# Changing a nanobody's interface with a Brevibacillus helix-turn-helix protein

Target sequence: MTLIELIKKAKQHDTDAMIKICEKFEPKIRKEIAKAPNHLKEDLRQEIAKNIIEAVYRYDMKSIPDLFEYINSNKKRLG

Starting nanobody (VHH) sequence: QVQLVESGGGLVQAGGSLRLSCTASGRTSGIIMMAWFRQAPGKEREFLATVIWSGGNTYYMDSVKGRFTISRDKGKNTVYLQMDSLKPEDTAVYYCTALVLGGRMIAYWGQGTQVTVSS

Co-folded model of the target and the binder:
Amino acid sequence: MTLIELIKKAKQHDTDAMIKICEKFEPKIRKEIAKAPNHLKEDLRQEIAKNIIEAVYRYDMKSIPDLFEYINSNKKRLG
Amino acid sequence: QVQLVESGGGLVQAGGSLRLSCTASGRTSGIIMMAWFRQAPGKEREFLATVIWSGGNTYYMDSVKGRFTISRDKGKNTVYLQMDSLKPEDTAVYYCTALVLGGRMIAYWGQGTQVTVSS
Repeated sequence: MTLIELIKKAKQHDTDAMIKICEKFEPKIRKEIAKAPNHLKEDLRQEIAKNIIEAVYRYDMKSIPDLFEYINSNKKRLG
Repeated sequence: QVQLVESGGGLVQAGGSLRLSCTASGRTSGIIMMAWFRQAPGKEREFLATVIWSGGNTYYMDSVKGRFTISRDKGKNTVYLQMDSLKPEDTAVYYCTALVLGGRMIAYWGQGTQVTVSS
């Protein structure tokens, strides 16, 4: 199933589709949170997952690369 | 491991109102969103409403928008569904779900609560 097909299903509130989308981003999520202090890693993971979910509902996957850039610049503020 | 317990279902006359609650317990710190679904006999389970847990943004199925309101109380780990202007076609088992991020993301479901709307 393509990412676009998963996004369409997740916009119709298919929870398995939403989980699969987040799993496709997991390698990049892990790479980004590796840069953060250990005590902030869980909070950063949750913030990234929240923003991915909101981007899916807006059908605005173009903002996801910008999301990772934004999160890197604001790591301390998430702690 | 999260457990969800729904309450507030019952029998109500058409045009009436009902408020459902769903309380999460266990390892609840990872809740990302909570939602309500329903399933009528012989039909597929359908989405009703969701709330993003930290920011509070809400999303509704078009057919219930304006009649149903989702809200949450983070302090009680509880999501609510206020249902107004109920119709016989709203008769269903109503399910609460939570999308929880721990080591991985997992969906948890409640056991459901019956709502019956009589004409």

The target was a helix-turn-helix conjugative transposon-like domain-containing protein from Brevibacillus. Its mostly helical site combined nonpolar residues (Met18, Ile19, Cys22, Ala49, Ile53) with polar and charged ones, including Arg45, Gln46, Lys50, Glu54, Tyr57 and, in a loop, His13.

The nanobody engaged it through all three binding loops, CDR1 to CDR3, and framework residue Phe47. Numbering is sequential rather than by antibody convention. All structures and outcomes described here were computed predictions, not measurements. Each variant was compared with the baseline, the best design up to that point.

## I106T

With I106T, the binder was predicted to hold the target about as firmly. Both side chains at this CDR3 position only grazed target Ile19. Contacts appeared between binder Met33 and target Ile53, and binder Arg104 and target Glu23, but the baseline stood.

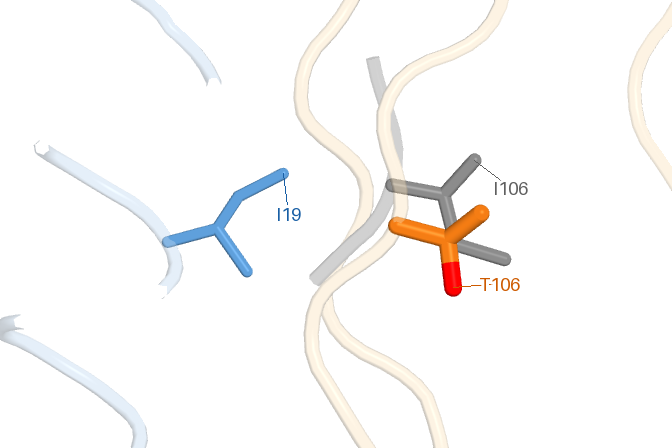
I106T beside target Ile19, with the old side chain gray, the new one orange and the target residue blue. Throughout, dashed lines are the polar contacts of just the one model drawn; some don't hold up in repeat predictions, and the text doesn't count them.

## Y59E

Y59E was expected to improve binding and became the baseline. In CDR2, tyrosine had rested against target Tyr57, whereas glutamate only brushed that ring and target His13. These lighter contacts did not explain the gain.

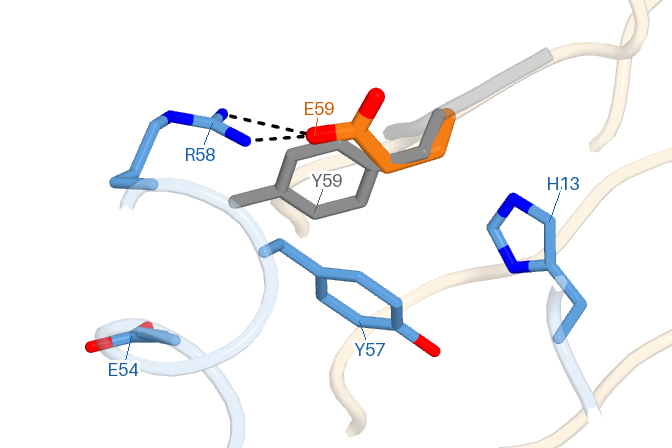
Y59E with target His13, Glu54, Tyr57 and Arg58.

## G103F

Predicted affinity following G103F was essentially unchanged, and the baseline stayed. This CDR3 residue hydrogen-bonded to target Arg45 through its backbone, which phenylalanine could do as well as glycine.

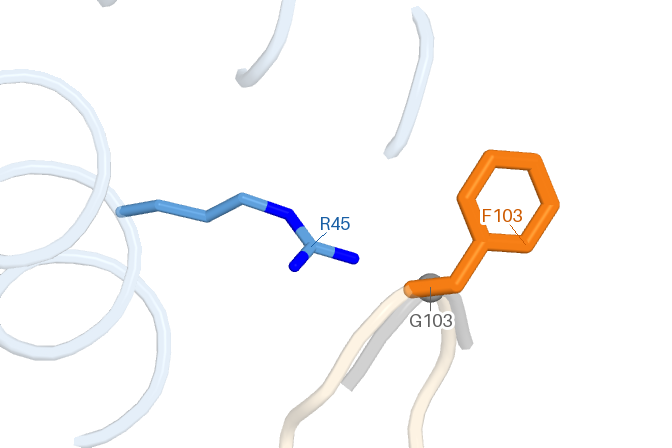
G103F with target Arg45.

## M33H

After M33H, modelled binding was greatly reduced. Methionine in CDR1 had packed against target Ile53, which histidine scarcely reached, and binder Asn57 lost its hydrogen bond to target Glu54. A polar ring probably suited this nonpolar spot poorly.

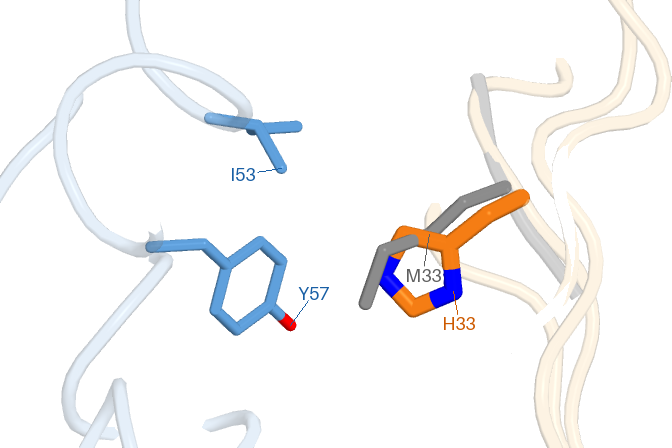
M33H with target Ile53 and Tyr57.

## G102N

With G102N, the binder was predicted to grip about as tightly, so glycine stayed. Asparagine at this CDR3 position exchanged a backbone hydrogen bond to target Arg45 for a faint contact with target Glu42, suggesting that this bond was dispensable.

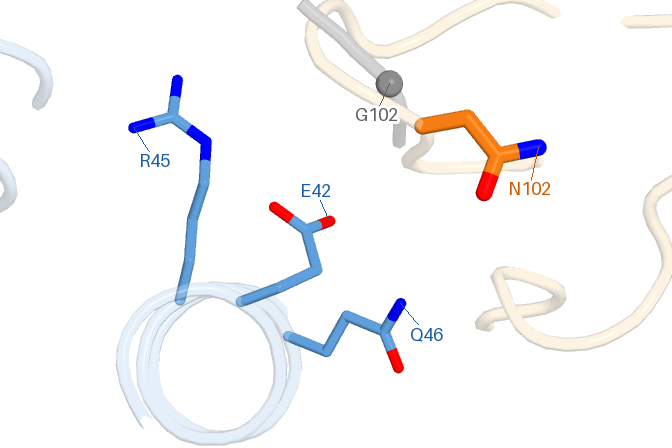
G102N with target Glu42, Arg45 and Gln46.

## L101I/G102A

L101I/G102A was expected to weaken binding. In CDR3, Ile101 kept leucine's contacts with target Arg45 and Gln46 and added Ala49, while Ala102 lost the backbone bond to Arg45 and only skimmed target Glu42. Binder Ile52 and Asn57 also lost their respective contacts with target Lys50 and Glu54. Neither change could be blamed alone.

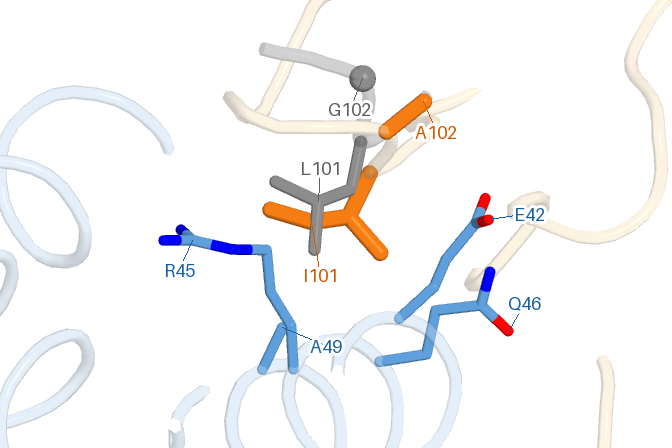
L101I/G102A with target Glu42, Arg45, Gln46 and Ala49.

## R104F

Computed affinity following R104F turned out far lower. The CDR3 arginine had formed a salt bridge with target Glu23, which uncharged phenylalanine could not replace; the ring merely grazed target Arg45. Binder Ile32, Ile52 and Asn57 lost contacts too, suggesting a disturbance across the loops.

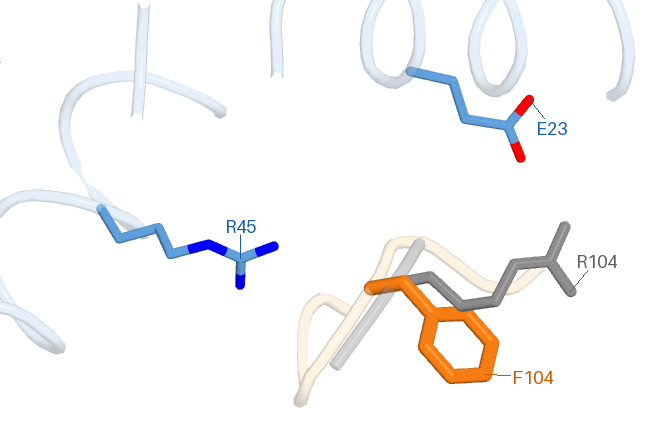
R104F with target Glu23 and Arg45.

## M105I

After M105I, predicted binding fell sharply. The CDR3 methionine had lain against target Ile19 and Cys22, but the variant could not be placed reliably on the target. Isoleucine, branched close to the backbone, may have been unable to fit where flexible methionine did.

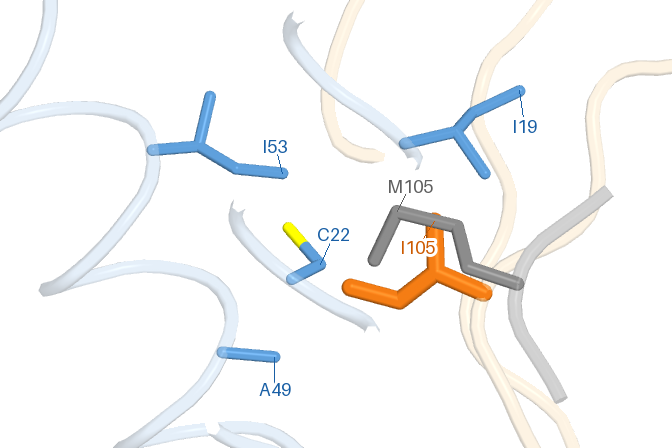
M105I with target Ile19, Cys22, Ala49 and Ile53.

## E59L

With E59L, the binder was predicted to hold the target far less firmly. Glutamate had touched target His13 and Tyr57 only lightly, yet leucine left no dependable binding arrangement. Since tyrosine had also been tolerated, this CDR2 position may have preferred a side chain with a polar tip.

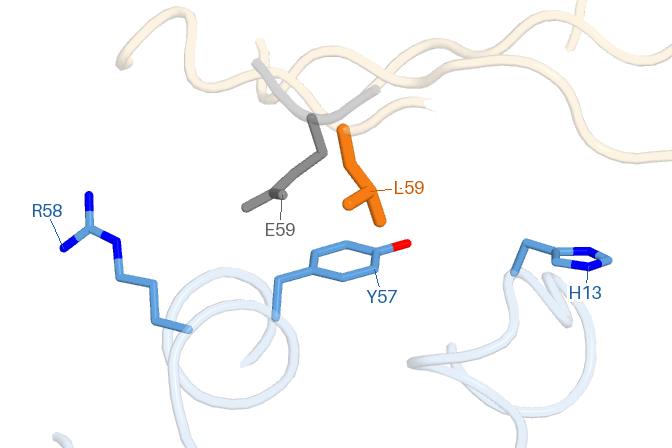
E59L with target His13, Tyr57 and Arg58.

## G103W

G103W was expected to leave binding much as it was, and was not kept. The backbone bond to target Arg45 survived even this bulky side chain. Binder Asn57 lost its bond to target Glu54 without evident cost, so that loss alone was unlikely to explain the earlier setbacks.

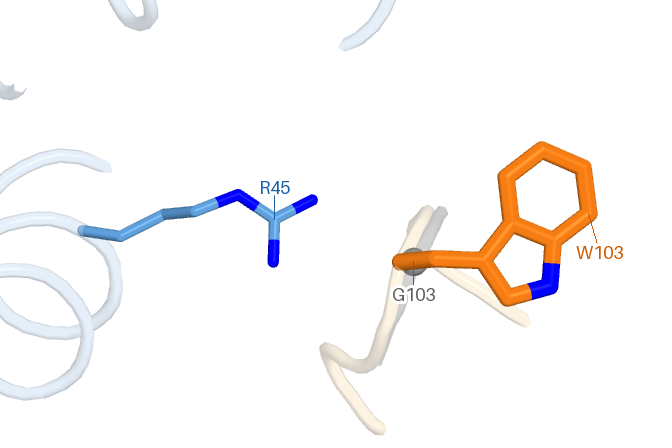
G103W with target Arg45.

## L99Y/A107K

Modelled affinity following L99Y/A107K was lower. In CDR3, Leu99 had contacted target Met18 and Ile19, whereas tyrosine met Thr15 and Ile19. Lys107, replacing an alanine that hardly reached the target, formed a salt bridge with target Asp16 and leaned on Ile19.

The binder also shifted, gaining contacts through its Ile31, Ile32 and Ile52, while its Leu101 left target Gln46 and its Gly103 lost the bond to target Arg45. New contacts therefore did not guarantee a better interface, although the two changes' effects could not be separated.

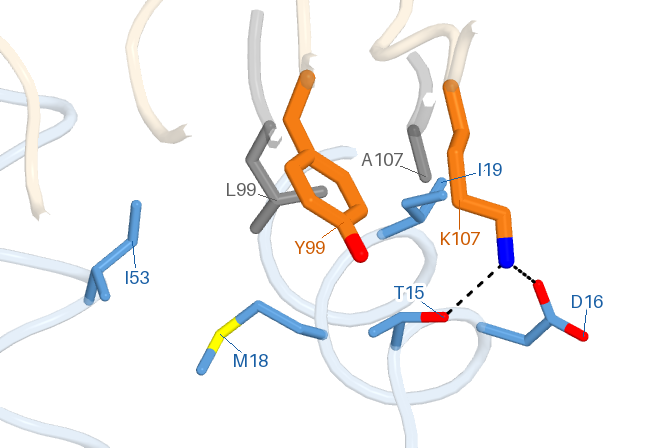
L99Y/A107K with target Thr15, Asp16, Met18, Ile19 and Ile53.

## R104V

After R104V, computed binding was reduced. Short, neutral valine gave up the salt bridge to target Glu23 and made only marginal contact with target Arg45. New packing between binder Ile52 and target Glu54 did not compensate.

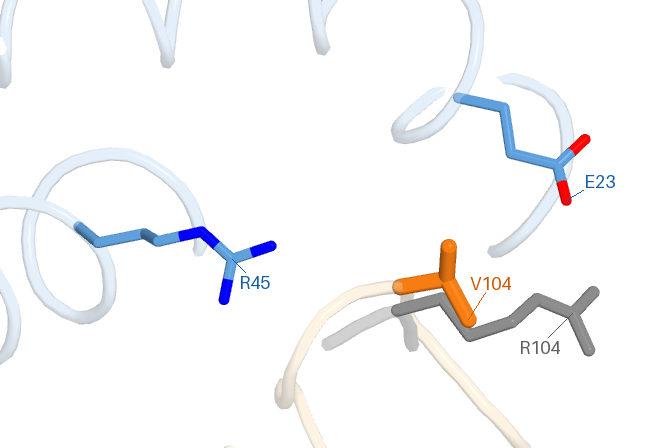
R104V with target Glu23 and Arg45.

## I52S

With I52S, the binder was predicted to hold on less firmly. The CDR2 isoleucine had packed against target Lys50, while serine made no lasting contact, probably being too small and polar to cover lysine's hydrocarbon stem. Binder Glu59 gained a hydrogen bond to target His13, but binder Asn57 lost its own to target Glu54.

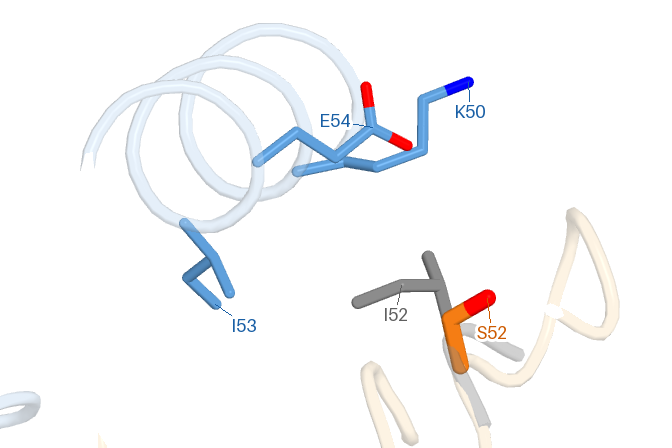
I52S with target Lys50, Ile53 and Glu54.

## R104N

R104N was expected to weaken binding. Asparagine only brushed target Arg45, and both the salt bridge to target Glu23 and binder Asn57's hydrogen bond disappeared. Aromatic, aliphatic and now polar replacements had all fared worse, pointing to a need for arginine's charge or reach. The baseline still carried only Y59E.

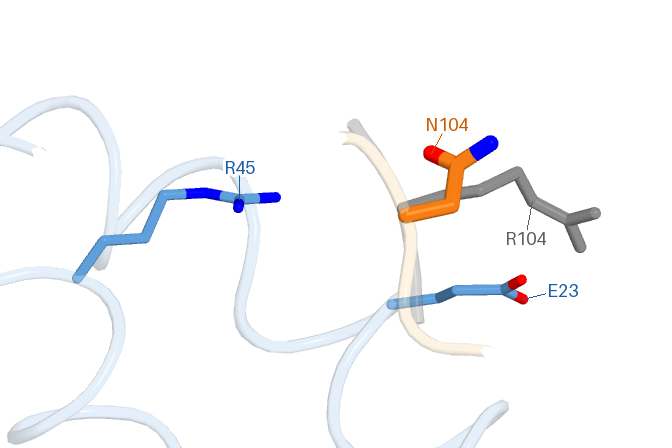
R104N with target Glu23 and Arg45.

## M33P

Predicted affinity following M33P turned out higher, and the change joined the baseline. Proline preserved the nonpolar packing on target Ile53 that histidine had lost. Binder Ile32 moved from target Gln46 to Ala49 and Lys50, and binder Thr50 met target Tyr57. Proline's constrained backbone may have settled CDR1 into a better-fitting shape.

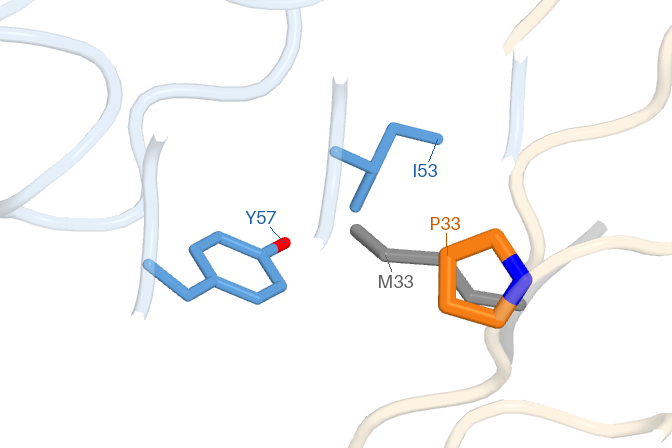
M33P with target Ile53 and Tyr57.

## T50P

After T50P, modelled binding dropped steeply. Threonine in CDR2 had rested on target Tyr57, whereas proline yielded no trustworthy model of the complex. Proline restricts the backbone and removes an amide hydrogen, which may have disrupted the local structure here.

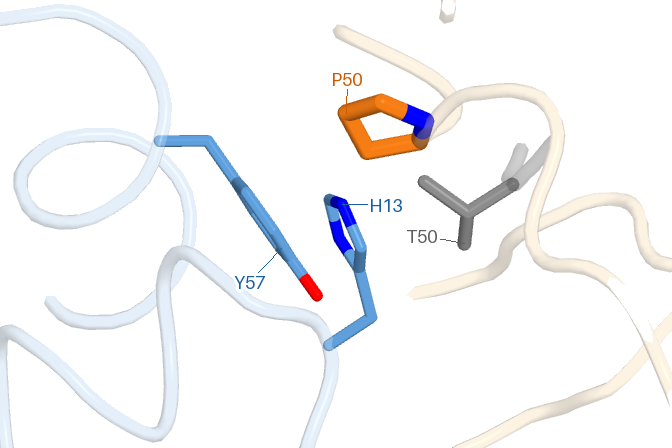
T50P with target His13 and Tyr57.

## T58A

With T58A, the binder was predicted to hold the target about as well, and the baseline was retained. The CDR2 threonine had only skimmed target Arg58, and alanine made no consistent contact. Binder Asn57's bond to target Glu54 and binder Glu59's packing on target Tyr57 were lost with little apparent effect.

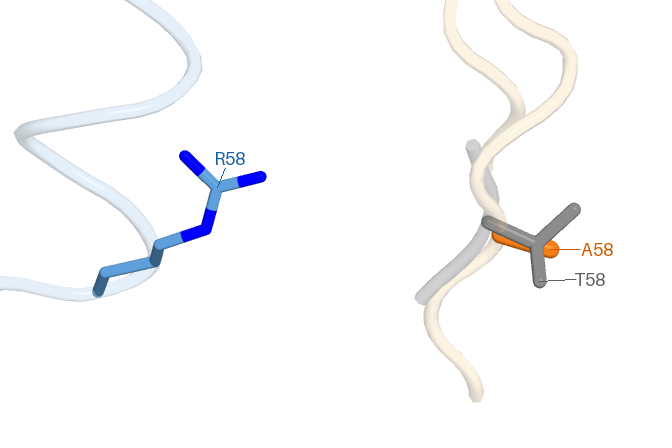
T58A with target Arg58.

## G103D/I106T

G103D/I106T was expected to improve binding, and both CDR3 changes were kept. Asp103 retained the backbone bond to target Arg45, and Thr106, like isoleucine, grazed target Ile19, so the contacts offered no clear explanation. Aspartate's negative charge may have complemented Arg45. However, G103D was never tried alone, and I106T had been neutral only in an earlier background, so the credit belonged to the pair.

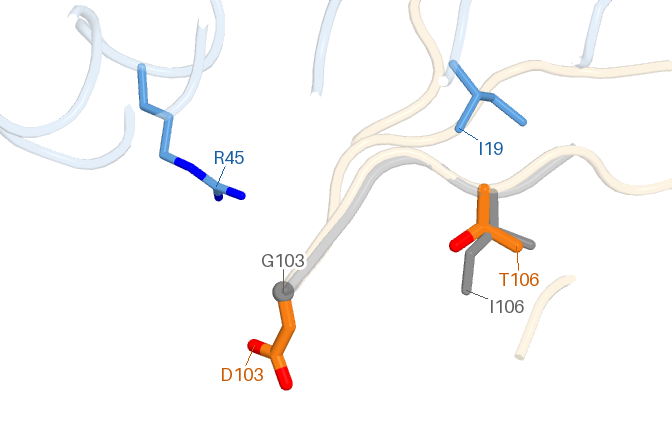
G103D/I106T with target Ile19 and Arg45.

## M33P/Y59E/G103D/I106T and the target's preferences

The best design combined M33P/Y59E/G103D/I106T. It was predicted to bind far better than the starting nanobody, with a confidently modelled interface.

Final sequence: QVQLVESGGGLVQAGGSLRLSCTASGRTSGIIPMAWFRQAPGKEREFLATVIWSGGNTEYMDSVKGRFTISRDKGKNTVYLQMDSLKPEDTAVYYCTALVLGDRMTAYWGQGTQVTVSS

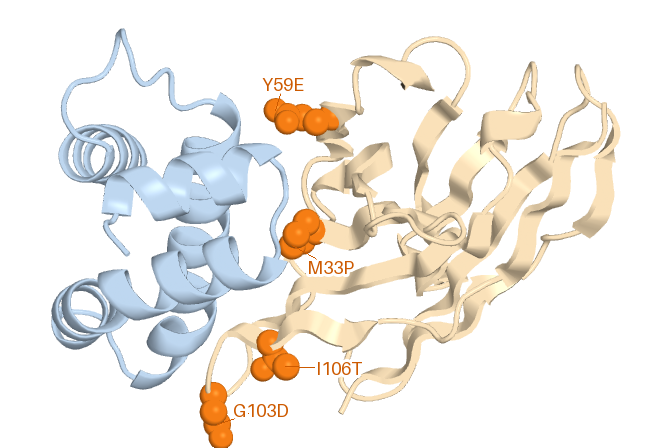
The final complex, with the target pale blue, the binder pale orange and the side chains of M33P/Y59E/G103D/I106T as orange spheres.

The predictions favored broad nonpolar packing against the helices. Binder Ile32 covered target Ala49, Lys50 and Ile53, and binder Ile52 lay along target Lys50 and Glu54. In CDR3, Leu99 met target Met18 and Ile19, Leu101 met target Arg45 and Gln46, and Met105 met target Ile19 and Cys22. Framework Phe37 and Phe47 rested on target His13, and binder Thr50 and Glu59 on target Tyr57.

Around this packing, the models favored a binder with proline at 33, glutamate at 59 and arginine at 104, although the arginine's salt bridge was not among the final contacts. Position 103 bonded to target Arg45 through its backbone and tolerated varied side chains, doing best as aspartate paired with Thr106. The predictions argued against histidine at 33, proline at 50, serine at 52, leucine at 59, neutral residues at 104 and isoleucine at 105, as well as the pairs L101I/G102A and L99Y/A107K.